Researcher: The binder covers a patch of strands and neighbouring loops on the TonB C-terminal domain-containing protein from Flavipsychrobacter stenotrophus.

The target sequence is MKYLFLVATLTISSVASAQTTPPGGVSITQAGPKSPDSNGKTVYSFVEEMPGPSVDILEFLAKNIVYPDSARRRNIQGRVAIQFVVNEDGSLSDFKVVRGLGYGCDQEAIRVLKSMPLWKQAKQNGKAVKVLYTQPITFKLQ

The starting minibinder is MPEFREIELEDKPVSVFYARSGGNLYLILERADGTIHHAAVNLDDSDDRAEVLEFARDILAAQ

How do they meet?

Modeller: Every structure and outcome here is computed, not measured. The binder's fourth strand pairs with the target backbone at Thr134. Its sheet covers target Pro22, Pro23, Phe46 and Met50, while its helix faces Arg79, Val98 and Arg99. Each trial mutates the best design so far, the parent sequence.

Researcher: Do Tyr26→Glu and Leu27→Glu, in the binder's third strand, improve recognition?

Modeller: No, predicted recognition worsens sharply, and no reliable complex emerges. Tyr26 rests on target Phe46 and Met50, a greasy surface that probably suits a carboxylate poorly. Leu27 has no lasting target contact, but a charge there could disturb the fold.

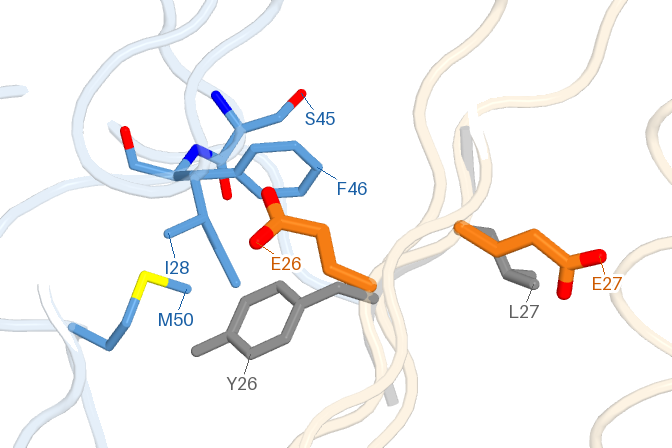
Tyr26→Glu and Leu27→Glu overlaid on the parent pose near target Phe46 and Met50, with old side chains gray, new ones orange and target residues blue. Throughout, dashed lines are the polar contacts of just the one model drawn; a bond that most other predictions lack is treated as absent in the text.

Researcher: Will Phe4→Trp in the first strand and Phe55→Tyr in the helix let the binder engage more strongly?

Modeller: No, about as strongly in the prediction, so neither is kept. Trp4 extends from target Pro22 to Thr20, Ile28 and Phe46. Tyr55 keeps target Arg99 but trades packing on Pro136 for a hydrogen bond to Arg79. Gains and losses may cancel.

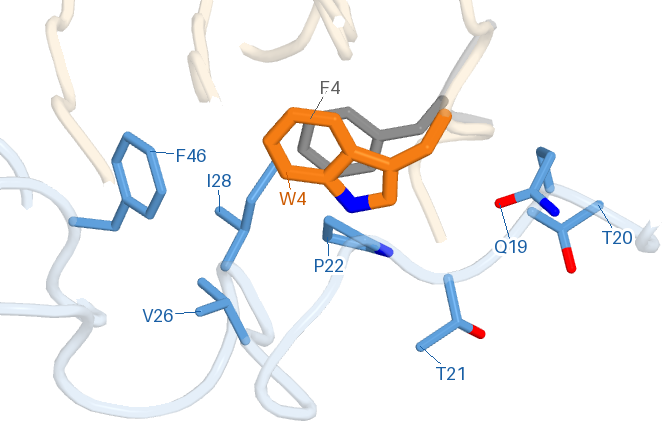
Phe4→Trp beside target Thr20, Pro22, Ile28 and Phe46.

Researcher: Compare the Phe17→Leu, Glu54→Lys variant with the parent sequence: which binds more tightly?

Modeller: The parent sequence, by a wide predicted margin; the variant finds no dependable pose. Leucine removes the second-strand ring lying on target Pro22 and Pro23, and lysine puts a positive charge where Glu54 pairs with target Arg99. Either could hurt.

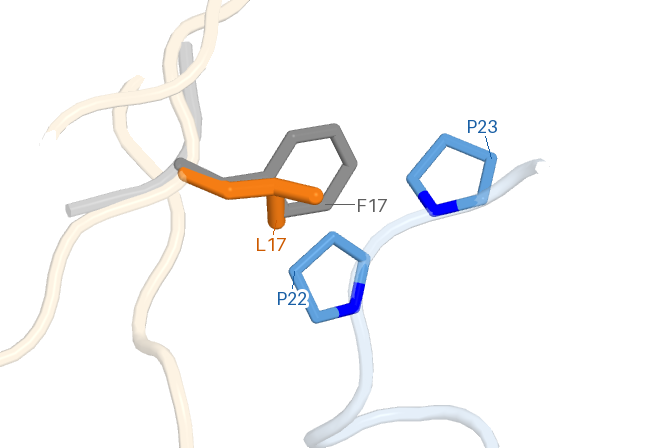
Phe17→Leu overlaid on the parent pose beside target Pro22 and Pro23.

Researcher: Is binding better after Asn42→Gln and Ile59→Val?

Modeller: It is predicted to be far worse, with the placement uncertain. Asn42, on the pairing strand, hydrogen-bonds to target Gln135 and, through its backbone, to Thr134. A longer amide may overshoot, while valine shortens the helix's reach toward target Val98.

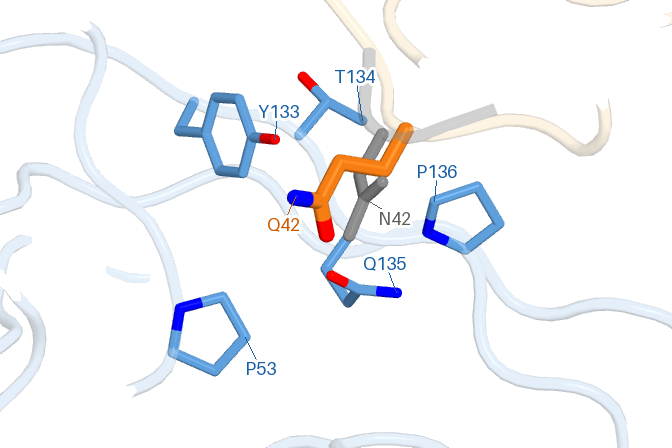
Asn42→Gln overlaid on the parent pose near target Tyr133, Thr134 and Gln135.

Researcher: Do Glu54→Asp and Phe55→Tyr improve recognition?

Modeller: No, modelled recognition falls steeply, leaving no trustworthy pose. Tyr55 is tolerated alongside Trp4, so suspicion falls on Asp54, which keeps the charge but may be too short for the salt bridge to target Arg99.

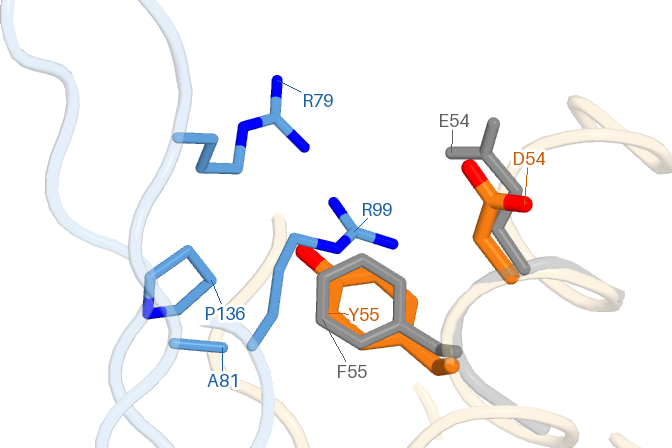
Glu54→Asp and Phe55→Tyr overlaid on the parent pose near target Arg79, Arg99 and Pro136.

Researcher: Will His37→Arg and Glu51→Gln strengthen engagement?

Modeller: No, expected engagement is much weaker, without a settled pose. Glutamine removes the charge behind the helix's salt bridge to target Arg79. His37, in the fourth strand, has no regular target contact, so its share is unclear.

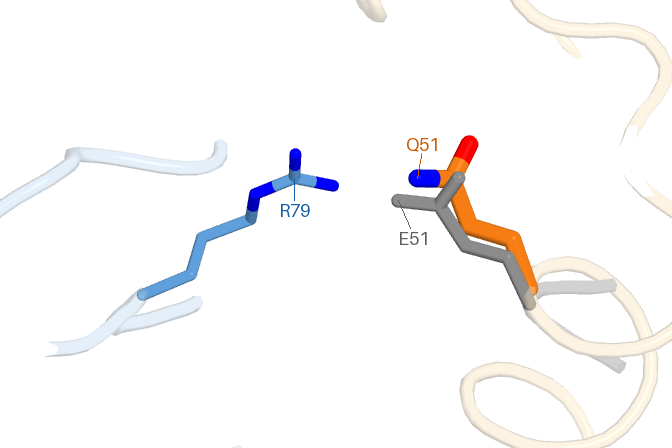
Glu51→Gln overlaid on the parent pose beside target Arg79.

Researcher: Which binds more tightly, the Leu43→Phe, Glu54→His variant or the parent sequence?

Modeller: The predictions strongly favor the parent sequence and cannot place the variant reliably. Histidine gives up the negative charge facing target Arg99. Loop residue Leu43 only grazes target Arg79 and Pro136, and a ring might crowd that spot.

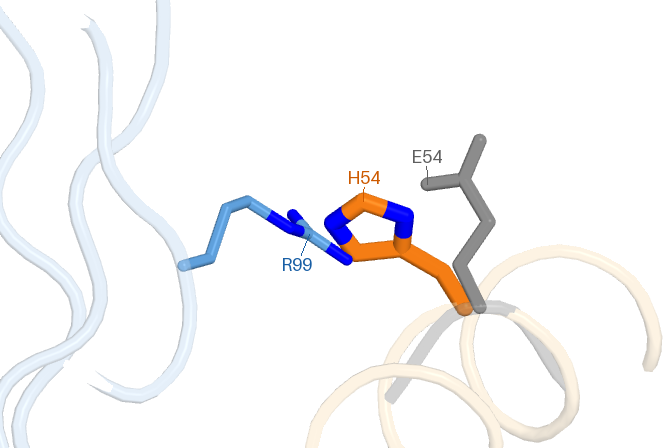
Glu54→His overlaid on the parent pose beside target Arg99.

Researcher: Is binding better after Phe17→Trp and Ile28→Thr?

Modeller: Better, yes, in the prediction, and both join the parent sequence. Trp17 keeps target Pro22 and Pro23 and adds Thr21, plausibly because its broader ring covers more loop. Binder Thr28 only brushes the target, where isoleucine packs on Pro22 and Phe46. The pose shifts: binder Ala19 meets target Ile28, and binder Ile59 leaves Val98. Neither mutation can be credited alone.

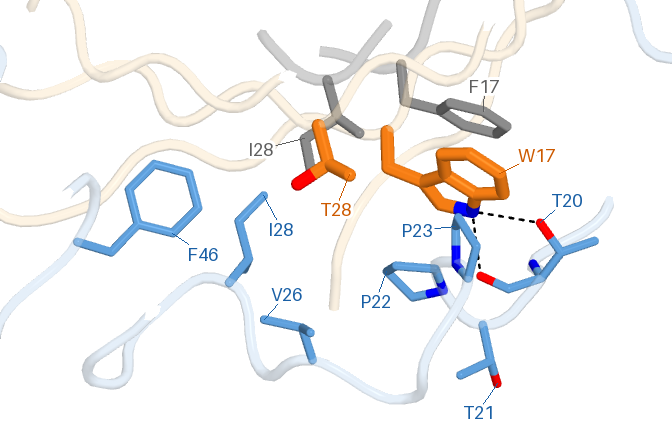
Phe17→Trp and Ile28→Thr near target Thr21, Pro22, Pro23 and Phe46.

Researcher: Do Pro2→Asn and Asn42→Gln improve recognition?

Modeller: No, computed recognition is far poorer, with no convincing pose. Pro2, in the binder's opening loop, hardly meets the target. Gln42 again accompanies a large loss, suggesting that asparagine's length suits target Gln135, though the mutation never appears alone.

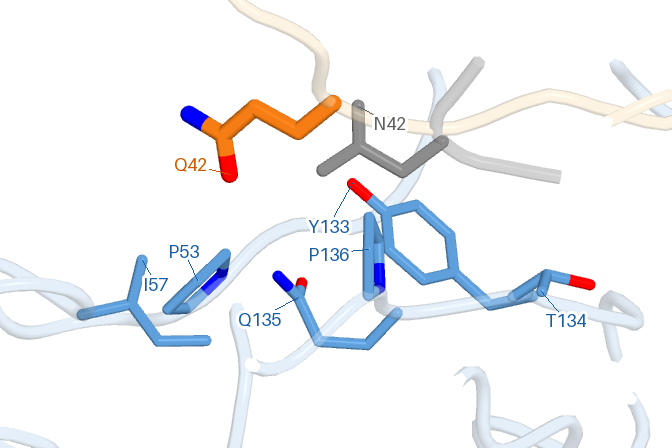
Asn42→Gln beside target Tyr133, Thr134 and Gln135.

Researcher: Will Ala40→Ser and Glu54→Ala strengthen engagement?

Modeller: No, it is predicted to weaken greatly, and the pose is unreliable. Ala40, on the pairing strand, tucks against target Phe46 and Tyr133, where a hydroxyl may be costly to bury. Glu54 now only skims target Arg99, but its charge could still matter.

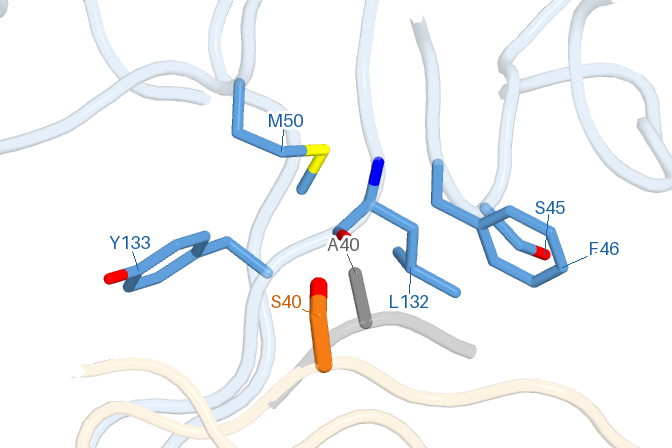
Ala40→Ser beside target Phe46 and Tyr133.

Researcher: Which binds more tightly, the Trp17→Arg, Glu51→Ala variant or the parent sequence?

Modeller: The parent sequence is predicted to, by far; the variant has no secure placement. Arginine replaces the ring on the target's prolines with a flexible charge, and alanine removes salt bridges that now reach both target Arg79 and Arg99.

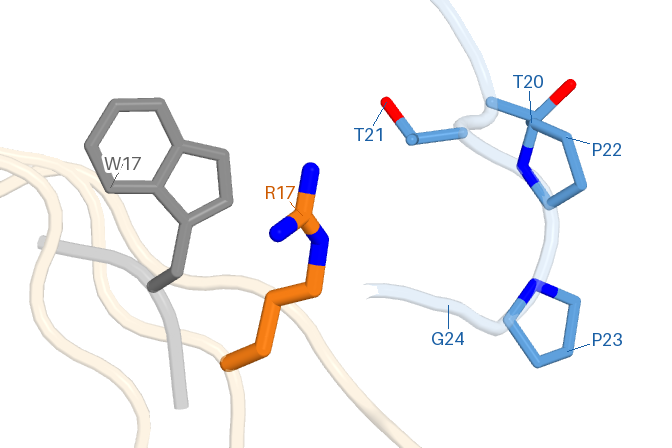
Trp17→Arg beside target Thr21, Pro22 and Pro23.

Researcher: Is binding better after Trp17→Phe and His38→Asn?

Modeller: No, the modelled result is much worse, and the pose is doubtful. Phe17 works in the starting design but may be insufficient beside binder Thr28. Asparagine also removes the fourth-strand ring resting on target Pro33, Ser45 and Phe46.

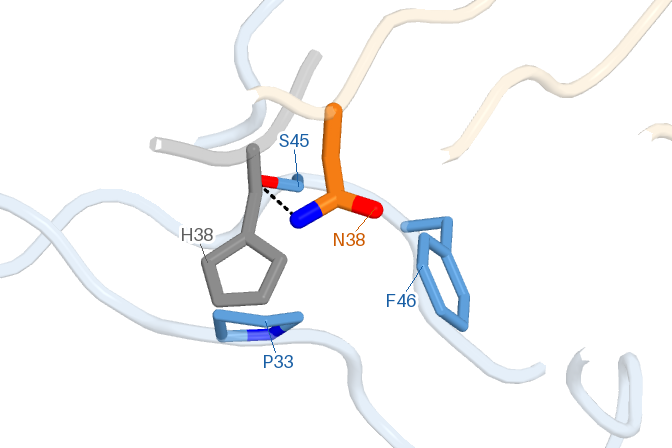
His38→Asn beside target Pro33, Ser45 and Phe46.

Researcher: Do Trp17→Pro and Phe55→Leu improve recognition?

Modeller: No, predicted recognition drops heavily, with no credible complex. Both remove aromatic rings from target prolines: Trp17 from Pro22 and Pro23, and Phe55 from Pro136. Proline may also distort the binder's strand.

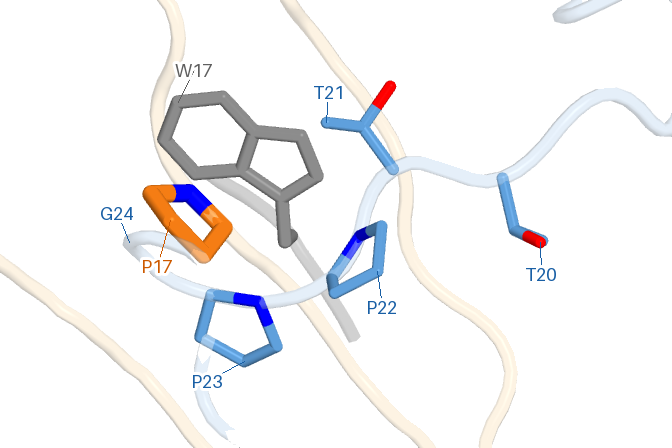
Trp17→Pro beside target Thr21, Pro22 and Pro23.

Researcher: Will Ala19→Val and Asp58→Asn strengthen engagement?

Modeller: No, expected engagement is far weaker, and the binder's position is unresolved. Valine adds bulk where second-strand Ala19 meets target Ile28. Asparagine keeps roughly the shape of Asp58, which lies against target Val98 and Arg99, but cannot form its salt bridge.

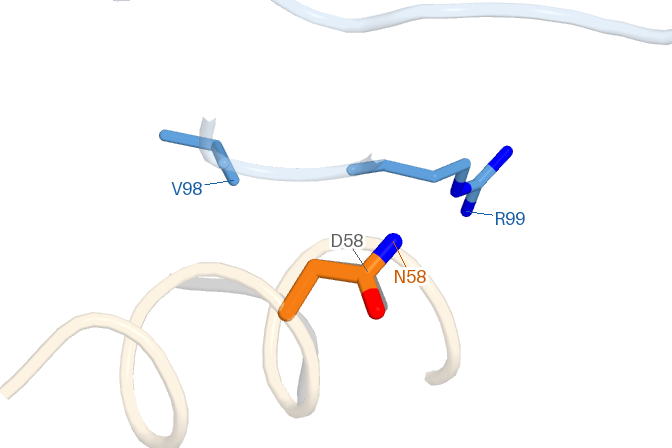
Asp58→Asn overlaid on the parent pose beside target Val98 and Arg99.

Researcher: Which binds more tightly, the Pro2→Ile, Tyr26→Phe variant or the parent sequence?

Modeller: The variant, as predicted, so it becomes the parent sequence. Ile2 packs against target Pro22, where proline offers little contact anywhere. Phe26 keeps target Ile28, Phe46 and Met50 while shedding a hydroxyl, which may suit that nonpolar patch. Binder Asp58 loses its packing on Val98.

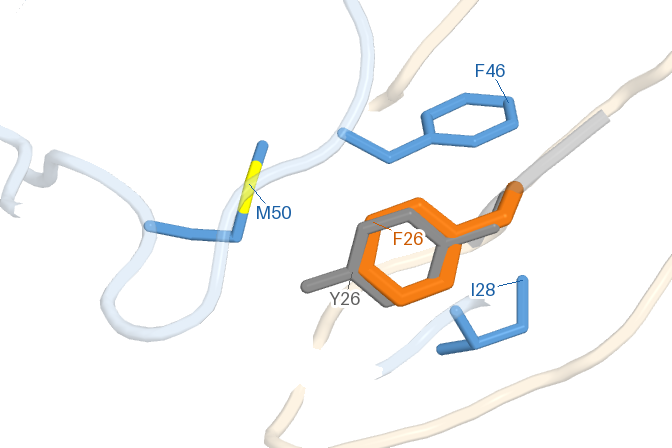
Tyr26→Phe beside target Ile28, Phe46 and Met50.

Researcher: Is binding better after Val41→Ile and Asp44→Pro?

Modeller: Yes, predicted binding improves, and both carry forward. The contacts don't explain it: Ile41 meets target Thr134 and Pro136 just as valine does, and position 44 makes no lasting contact. Isoleucine may fill the space better, or proline may stiffen the binder's loop.

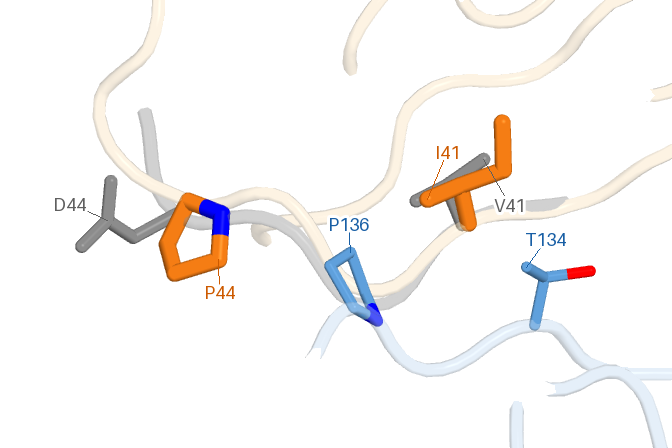
Val41→Ile and Asp44→Pro with target Thr134 and Pro136.

Researcher: Do Phe26→Leu and Ile59→Phe improve recognition?

Modeller: No, computed recognition worsens greatly, although the binder still docks. Leu26 touches target Ile28 and Phe46 but loses Met50, suggesting that the patch needs a ring's reach. Ile59 is back on target Val98 in the parent sequence, and Phe59 adds bulk there without new partners.

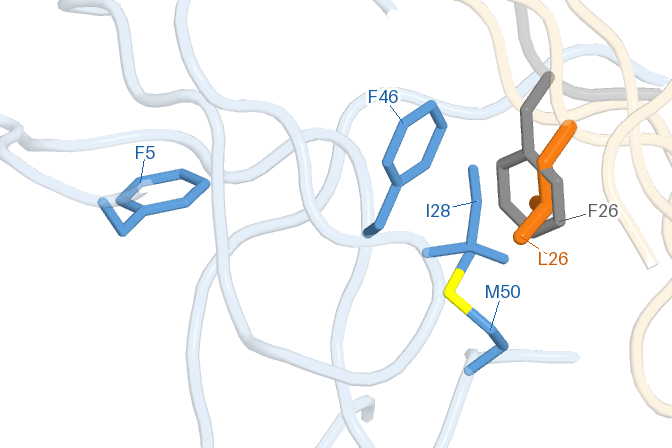
Phe26→Leu beside target Ile28, Phe46 and Met50.

Researcher: Will Met1→Val and Leu27→Lys strengthen engagement?

Modeller: No, it is predicted to be much weaker, with no firm pose. The contacts say little, since terminal Met1 has no steady partner and Leu27 only grazes target Phe46. As with Glu27, a charge might unsettle the binder's fold.

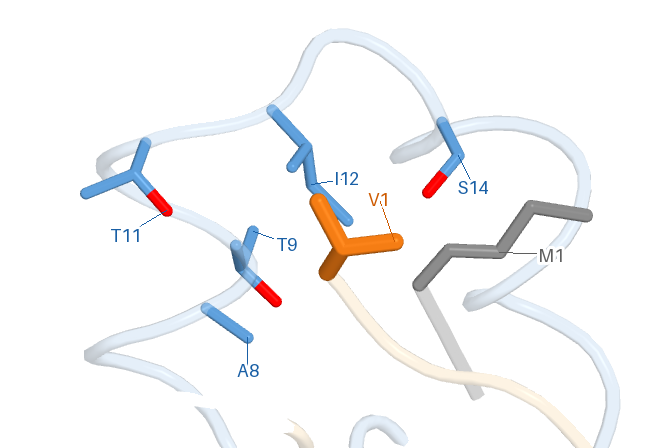
Met1→Val overlaid on the parent pose near target Ala8, Thr9 and Ile12.

Researcher: Which design comes out best?

Modeller: The one carrying Pro2→Ile, Phe17→Trp, Tyr26→Phe, Ile28→Thr, Val41→Ile and Asp44→Pro. It is predicted to bind far better than the start, with a confidently modelled interface.

Its sequence is MIEFREIELEDKPVSVWYARSGGNLFLTLERADGTIHHAAINLPDSDDRAEVLEFARDILAAQ

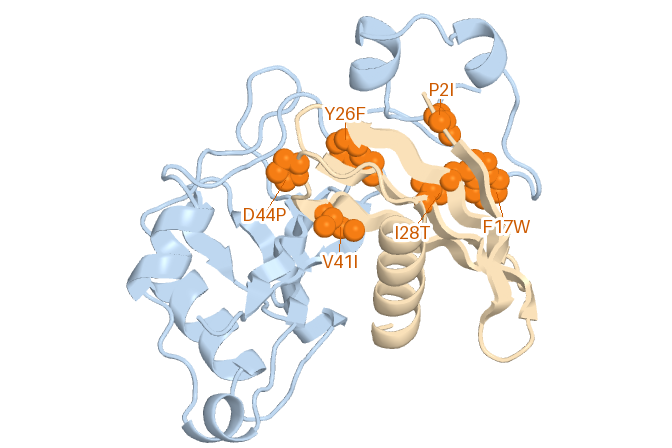
The whole final complex, with the target pale blue, the binder pale orange and the changed side chains as orange spheres.

Researcher: What does this target want from a binder?

Modeller: The predictions favor a strand paired with target Thr134, carrying a small nonpolar Ala40, a branched Ile41 against Pro136, and Asn42 bonded to Gln135. Nearby, binder Asn24 hydrogen-bonds to target Tyr133.

They favor rings on the target's nonpolar surfaces: Trp17 on Pro22 and Pro23, Phe26 on Phe46 and Met50, His38 on Pro33 and Phe46, and Phe55 on Pro136. Along the helix, they favor acidic Glu51, Glu54 and Asp58 facing target Arg79 and Arg99, with Ile59 on Val98.

They argue against neutralizing those acids, shortening Glu54, lengthening Asn42, replacing the rings with nonaromatic side chains, or charging positions 26 and 27. Because the mutations come in pairs, each single-position preference remains an inference.